Scientist: The target is a putative GNAT-family acetyltransferase from Gammaproteobacteria. Its site spans an acidic helix, neighboring strands and loops bearing aromatic residues.

Target sequence: MEIRKYSSRYRSQCIEAFESNIGQYFDSSERAEFIEYLDALSESSEYYICLESGGEKLLGCGGIGLNSSVASLAWGLVHKDFHGQGIGTQLTDFRLSYIKHNISLDKVKIETSQHTQGFYEKRGFTVTKTTPNGFGAGIDCVAMELM

Starting 92-residue minibinder: MSERVERLLEEYVREKGGRGRLPSEILGLAALELARRADIGERRAFRIVRKIRREARSAEEAARLLRFLFRHGSRIDSPEEVVRVGRALAER

The two are predicted to dock like this:
Amino acid sequence: MEIRKYSSRYRSQCIEAFESNIGQYFDSSERAEFIEYLDALSESSEYYICLESGGEKLLGCGGIGLNSSVASLAWGLVHKDFHGQGIGTQLTDFRLSYIKHNISLDKVKIETSQHTQGFYEKRGFTVTKTTPNGFGAGIDCVAMELM
Amino acid sequence: MSERVERLLEEYVREKGGRGRLPSEILGLAALELARRADIGERRAFRIVRKIRREARSAEEAARLLRFLFRHGSRIDSPEEVVRVGRALAER
Repeated sequence: MEIRKYSSRYRSQCIEAFESNIGQYFDSSERAEFIEYLDALSESSEYYICLESGGEKLLGCGGIGLNSSVASLAWGLVHKDFHGQGIGTQLTDFRLSYIKHNISLDKVKIETSQHTQGFYEKRGFTVTKTTPNGFGAGIDCVAMELM
Repeated sequence: MSERVERLLEEYVREKGGRGRLPSEILGLAALELARRADIGERRAFRIVRKIRREARSAEEAARLLRFLFRHGSRIDSPEEVVRVGRALAER
């Protein structure tokens, strides 16, 4: 697996990976929001893709958002066909390591679903707020942080 | 840099007369700016911006509410309801 900075050549594959997660992890109304996010990325943005070794097949993607005192994990996803293979862990570890080595901040934040909450709890994140149906019917917005 | 998106919103509204809807190319930039300035997660920020675009009566109203949230959104409990709350207050 290779982690590389996003470029628009991977746009269609990122959208396909997002679509594979609609229902349980993302609401269908968020597809347009994800596309708007991808199209707002610039050269200075920190969005990353995971590629299959020696190929151009996208396995997952995810990014880092910054404000002056806080970093966040943004729009992280793994194509459904590749769940359970440690790709999500590797992408999360890469992003946390990047933050630790490049950014002097006290806190990392994420907003995720109740279905992914346990994944981040195992990595030391704690819940700060839960908004029922915050991302759509049946998909809660679970705000979490890592000190 | 923090005022660049505010200027783009103002210029768009001025050029188009303030009617209609903000275009999608501005929505992405506005959502990233909201996330950065108001300490709102990016996923949630995109929902808020699209809700404002959908519910506002005009591009001018949407732009005004977005600028309000850029400056004050970190102190607002439910920024998702800014259109509804703003209208309720205006009818007092």

Colleague: All structures and binding effects here are predictions from computer-generated interfaces, not measurements. Each mutant is compared with the parent sequence, meaning the best design so far.

Scientist: Should the binder mutant with E42Y and F46Y be considered a downgrade?

Colleague: Yes, a large predicted downgrade. In the parent's helix 3, E42 lies lightly against target Y37, G65, A74 and W75, while F46 rests on target E33, E36, Y37 and W75. The mutant has no reliable bound model. There may be too little room for a ring at 42 or a hydroxyl at 46.

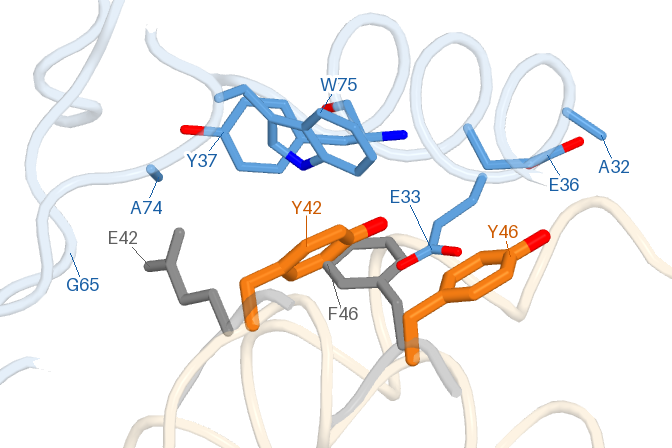
Binder E42Y and F46Y near target E33, E36, Y37 and W75, with old side chains gray, new ones orange and target residues blue. The close-ups each come from a single predicted structure, whose polar contacts are dashed; the text counts only contacts that most of the models share.

Scientist: Does D39P improve or worsen predicted binding?

Colleague: Neither; it looks neutral, so the parent stays. Proline gives up this loop residue's salt bridge to target K109, but binder A38 gains a backbone hydrogen bond to that lysine, and binder R36 bonds to the backbone of target L66. With some packing also shifting, gains and losses may cancel.

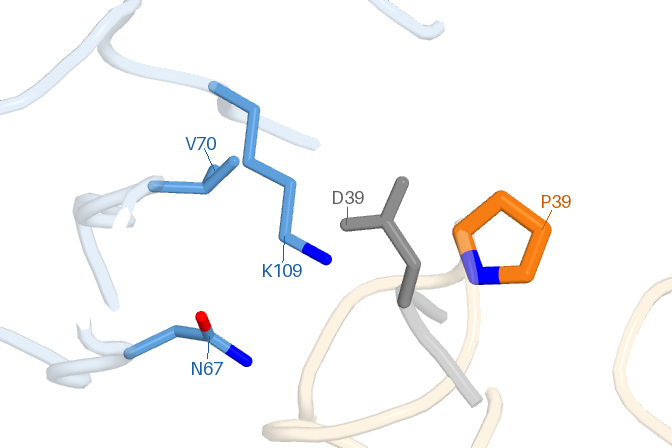
Binder D39P with target N67, V70 and K109.

Scientist: What affinity change is expected for L32R, D39G and E81L together?

Colleague: A large decrease, with no dependable placement on the target. Binder L32, in helix 2, normally sits against target Y37 and A40, whereas E81, in helix 5, has no lasting contact. A charge on that nonpolar patch is a plausible cause, though glycine could also loosen the loop.

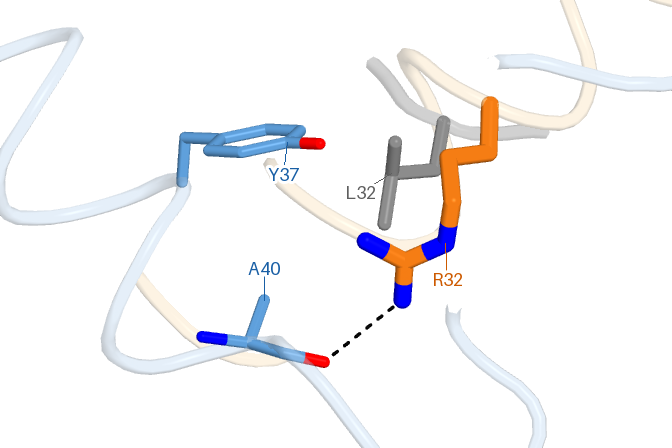
Binder L32R with target Y37 and A40.

Scientist: Is R54E a downgrade from the parent sequence?

Colleague: No, a predicted upgrade, and it is carried forward. Neither residue at this helix 3 position steadily touches the target, though binder R44 gains a salt bridge to target E111. Any benefit seems indirect.

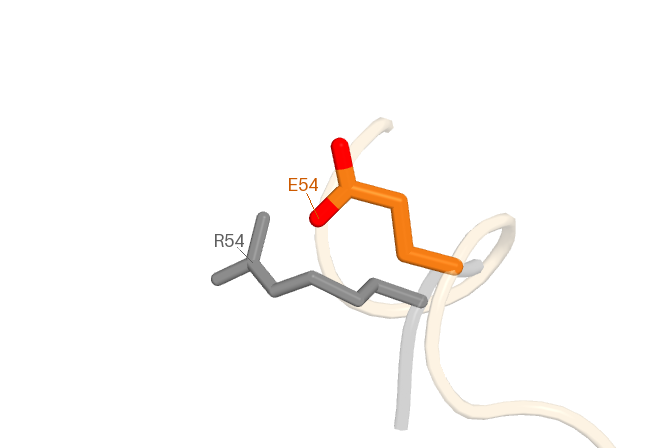
Binder R54E, with no target residue close enough to draw.

Scientist: Can you tell me whether A35M improves or worsens binding?

Colleague: It worsens predicted binding sharply. Binder A35, in helix 2, just grazes target N67, and with methionine no convincing complex forms. The longer side chain probably lacks room.

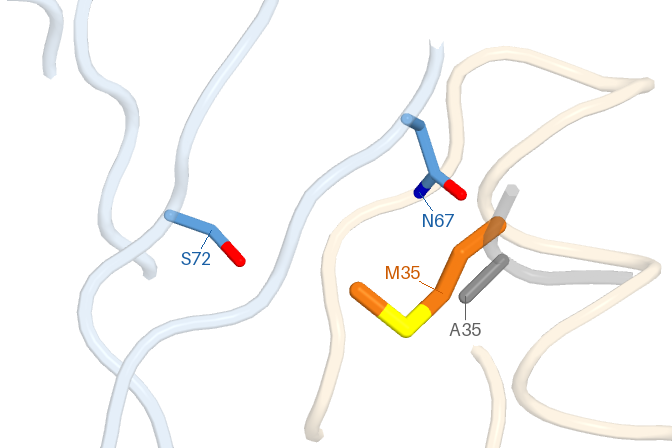
Binder A35M with target N67 and S72.

Scientist: What is the expected affinity change for R47V?

Colleague: A steep decrease. From helix 3, binder R47 forms a salt bridge with target E33 and hydrogen bonds to target S29 and the backbone of F135. Short, nonpolar valine can supply none of these, which likely explains why the mutant cannot be placed reliably.

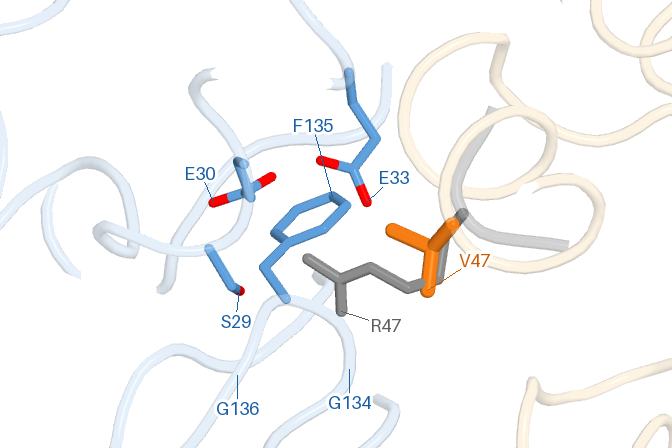
Binder R47V with target S29, E30, E33 and F135.

Scientist: Would L27R, D39E and R50Y together count as a downgrade?

Colleague: No, essentially a lateral move in the predictions, and they are not kept. Tyrosine at 50, in helix 3, lies against target A32, E33 and E36 but loses arginine's salt bridge to E36. The new R27, in helix 2, pairs with that glutamate instead, perhaps compensating. In the binder's loop, E39 loses the bridge to target K109.

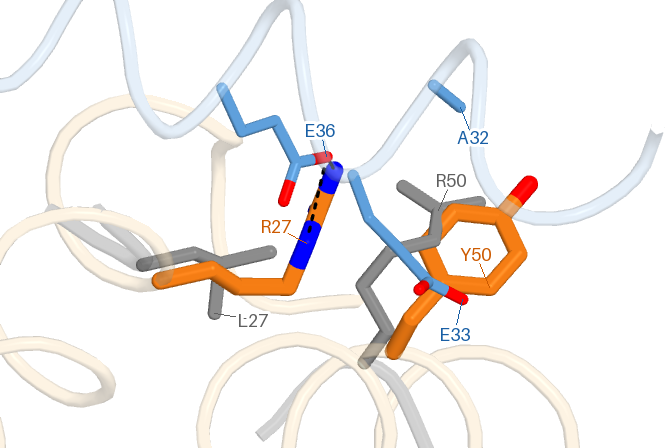
Binder R50Y and L27R with target A32, E33 and E36.

Scientist: Does A38S help or hurt binding?

Colleague: It is predicted to help, and joins the parent sequence. Alanine at this loop position has no stable contact, whereas serine makes a backbone hydrogen bond to target K109, as binder A35 and I40 now do too. Binder D39 switches its salt bridge from target K109 to K107. Serine may favor a loop shape that fits along the target strand.

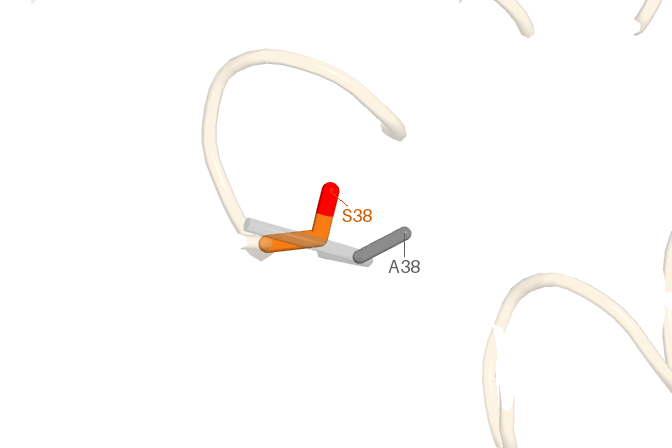
Binder A38S, with no target residue within drawing range.

Scientist: How is affinity expected to change with R37E?

Colleague: Hardly at all, so the parent stays. Binder R37, in helix 2, only brushes target N67, and glutamate finds no steady partner. There seems to be little for the charge reversal to disturb.

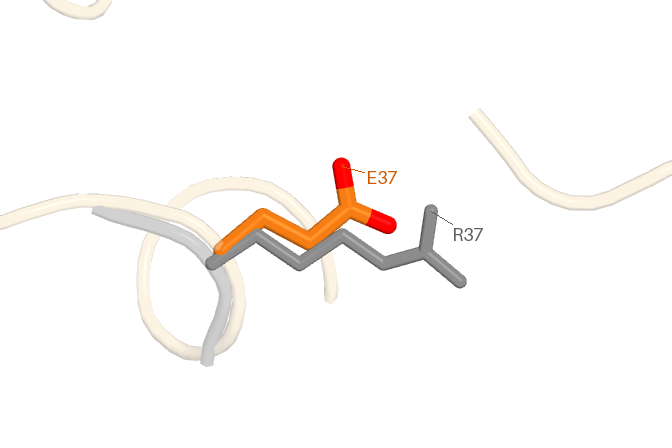
Binder R37E, with no target residue near enough to show.

Scientist: Should we regard G41E as a downgrade?

Colleague: Yes, a severe one in the predictions. Binder G41, in the loop, makes a backbone hydrogen bond to target E111. Glutamate instead presses a negative charge against that acidic residue, and binder A35 and S38 lose their backbone bonds to target K109. Repulsion and crowding probably displace the loop, outweighing new contacts elsewhere.

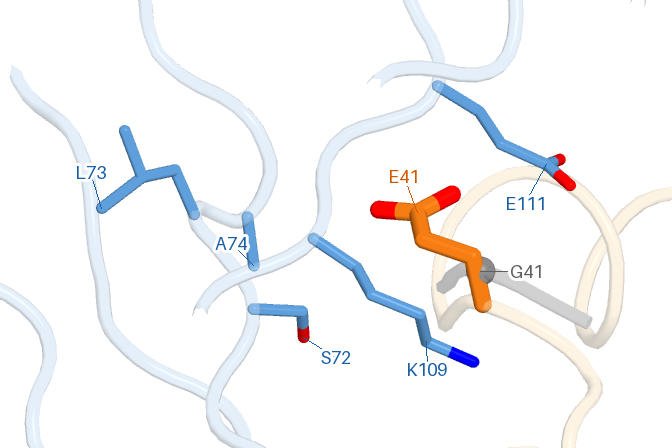
Binder G41E with target S72, A74, K109 and E111.

Scientist: Does R47M improve binding or worsen it?

Colleague: It greatly worsens modelled binding, leaving no trustworthy bound arrangement. Methionine might mimic arginine's packing against target E33 and F135, but not its salt bridge or hydrogen bonds. Taken with valine, this suggests that the charged tip matters.

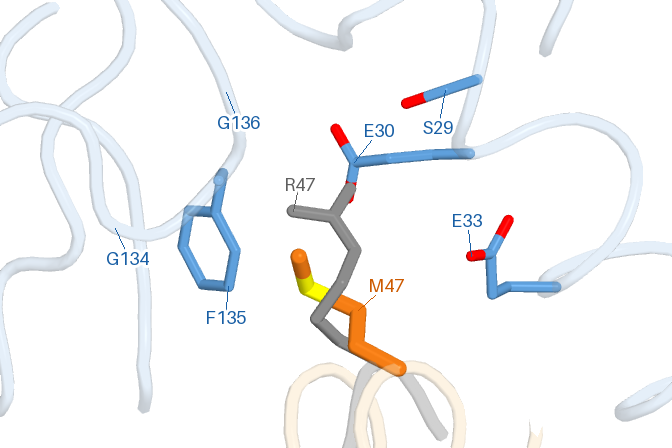
Binder R47M with target S29, E30, E33 and F135.

Scientist: What affinity change should we expect from I40T with E42A?

Colleague: A large predicted drop, with no credible complex. The parent's I40 bonds through its backbone to target K109, and its E42 rests against target A74. Threonine could alter the loop, and alanine could leave a gap, but their effects cannot be separated.

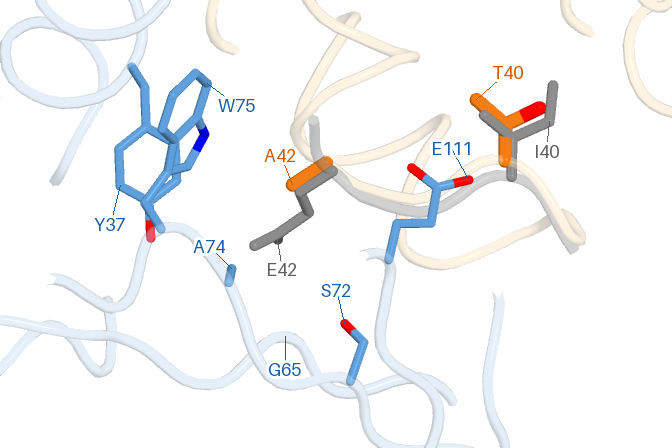
Binder E42A and I40T with target Y37, S72, A74 and E111.

Scientist: Is the mutant with S24K and L32W a step down?

Colleague: Yes, a long step down in predicted binding, with no reliable placement. Both sit in helix 2, where S24 meets target E36 and L32 meets target Y37 and A40. Tryptophan may be too bulky for leucine's spot, although this pair does not isolate it.

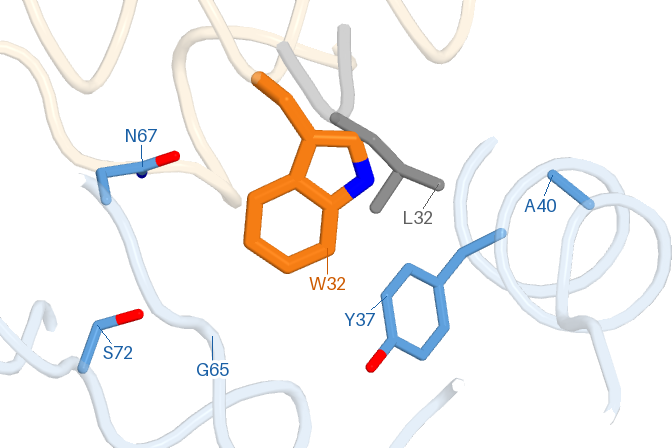
Binder L32W with target Y37, A40 and N67.

Scientist: Do L32V and R50E together strengthen or weaken binding?

Colleague: They weaken computed binding drastically, and the bound position becomes uncertain. Valine may fall short of target Y37 and A40. Meanwhile, binder R50 normally pairs with target E36 and leans on E33, so glutamate there would face like charges. Either mutation could be responsible.

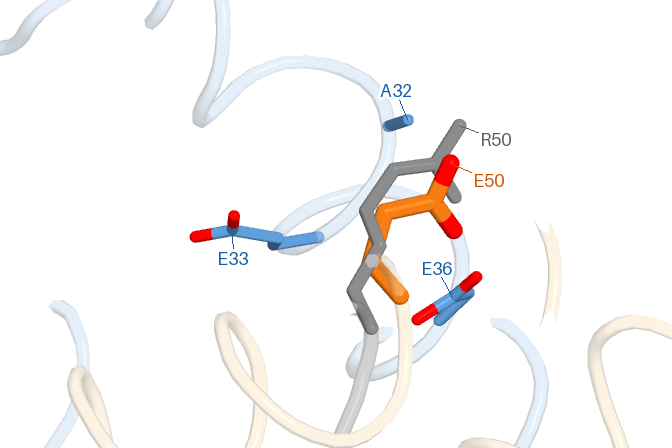
Binder R50E with target A32, E33 and E36.

Scientist: What is the expected affinity change for L29R?

Colleague: A decrease. Leucine and arginine at this helix 2 position both merely skim target A40, so the contacts do not explain it.

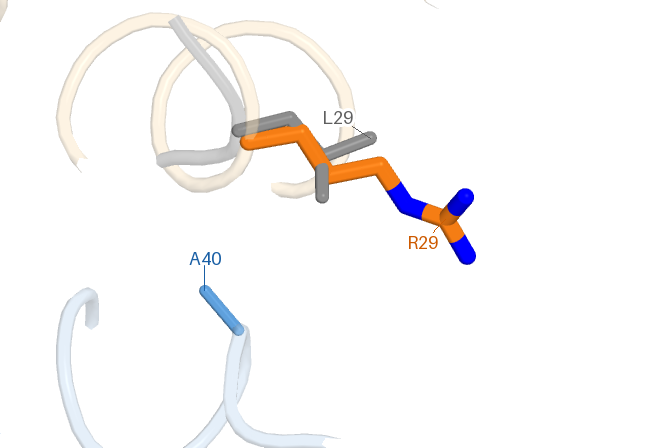
Binder L29R with target A40.

Scientist: Should S24N be considered a downgrade?

Colleague: Yes, a predicted downgrade. Serine in helix 2 sits against target E36, whereas asparagine scarcely meets it, and binder D39 loses its salt bridge to target K107. The binder may be settling a little differently.

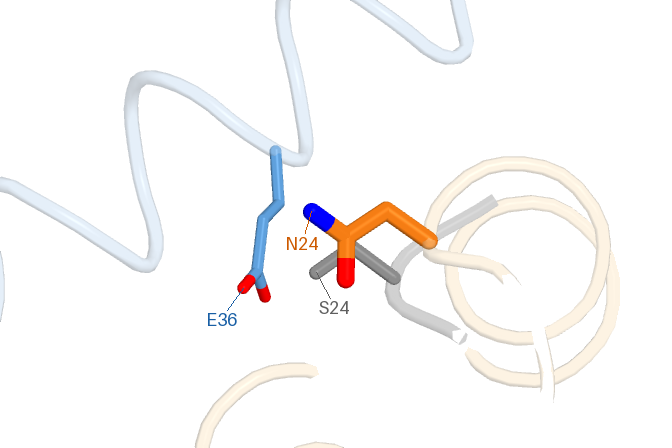
Binder S24N with target E36.

Scientist: Can you tell me whether I40L with V85R improves or worsens binding?

Colleague: It improves predicted binding, and both mutations are kept. Leucine preserves the loop's backbone bond to target K109, and position 85, in helix 5, has no steady contact before or after. Binder E42 gains a hydrogen bond to target S72, which may help, but neither mutation can take sole credit.

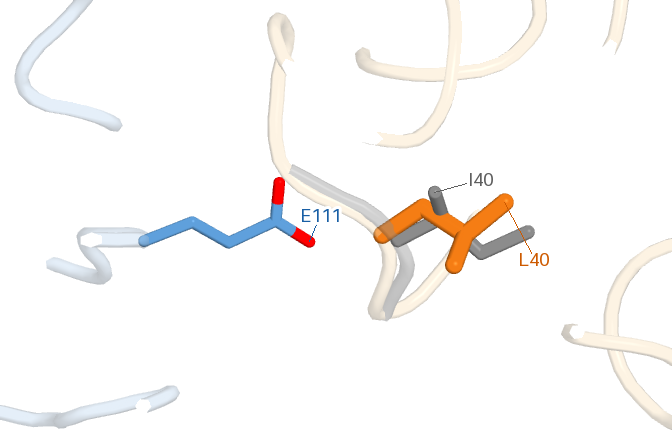
Binder I40L with target E111.

Scientist: What happens to expected affinity with L9I, S24K and R37E?

Colleague: It increases, and all three are kept. Binder position 9, in helix 1, still has no regular contact. K24 only grazes target E36, as serine does in the current parent, and E37 now brushes target N67. These contacts do not explain the gain, though tolerance of S24K here points toward L32W as the earlier problem.

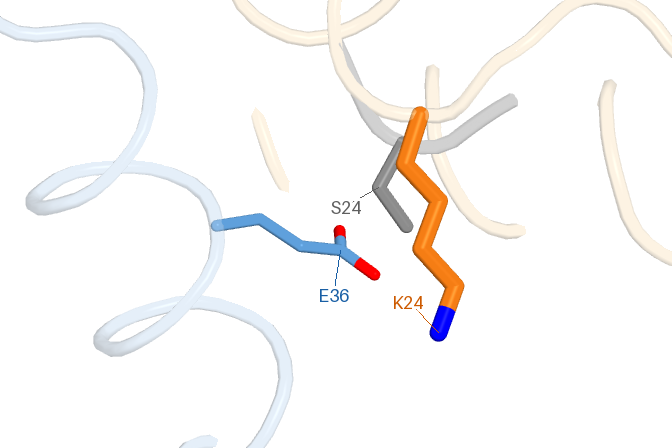
Binder S24K with target E36.

Scientist: Which design is best overall?

Colleague: That one, carrying L9I, S24K, R37E, A38S, I40L, R54E and V85R. It is predicted to bind far better than the start, with a confidently modelled interface.

Final sequence: MSERVERLIEEYVREKGGRGRLPKEILGLAALELARESDLGERRAFRIVRKIREEARSAEEAARLLRFLFRHGSRIDSPEEVVRRGRALAER

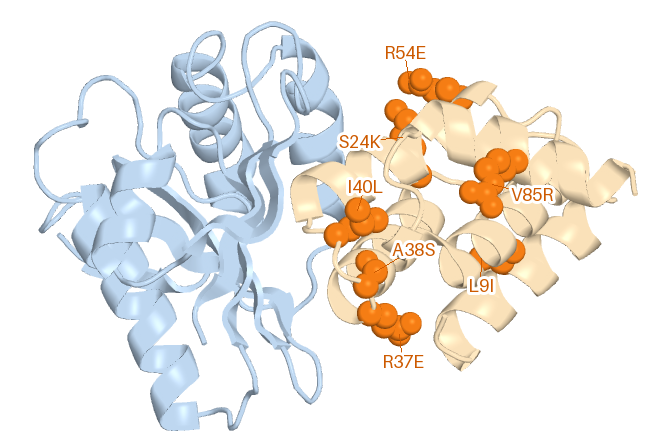
The final complex, with the target pale blue, the binder pale orange and side chains that differ from the start as orange spheres.

Scientist: What does this target want from a binder?

Colleague: The predictions favor arginines on binder helix 3 facing the target's acidic helix: R43 pairs with target E30, R47 with E33, and R50 with E36. R43 also lies against target F26, W75 and F135, while R47 adds hydrogen bonds that nonpolar replacements cannot. For hydrophobic packing, they favor a medium-sized leucine at binder 32 against target Y37 and A40, with binder F46 also meeting Y37, though both positions change only alongside others.

They also favor backbone hydrogen bonds from binder A35, S38 and L40 to target K109 and from G41 to target E111, with binder E42 reaching target S72. Binder positions 37 and 39 look more forgiving. The things to avoid in the binder are bulk at 35, a glutamate at 41, a nonpolar residue at 47 and, less certainly, a change of size or charge at 32 or an acid at 50.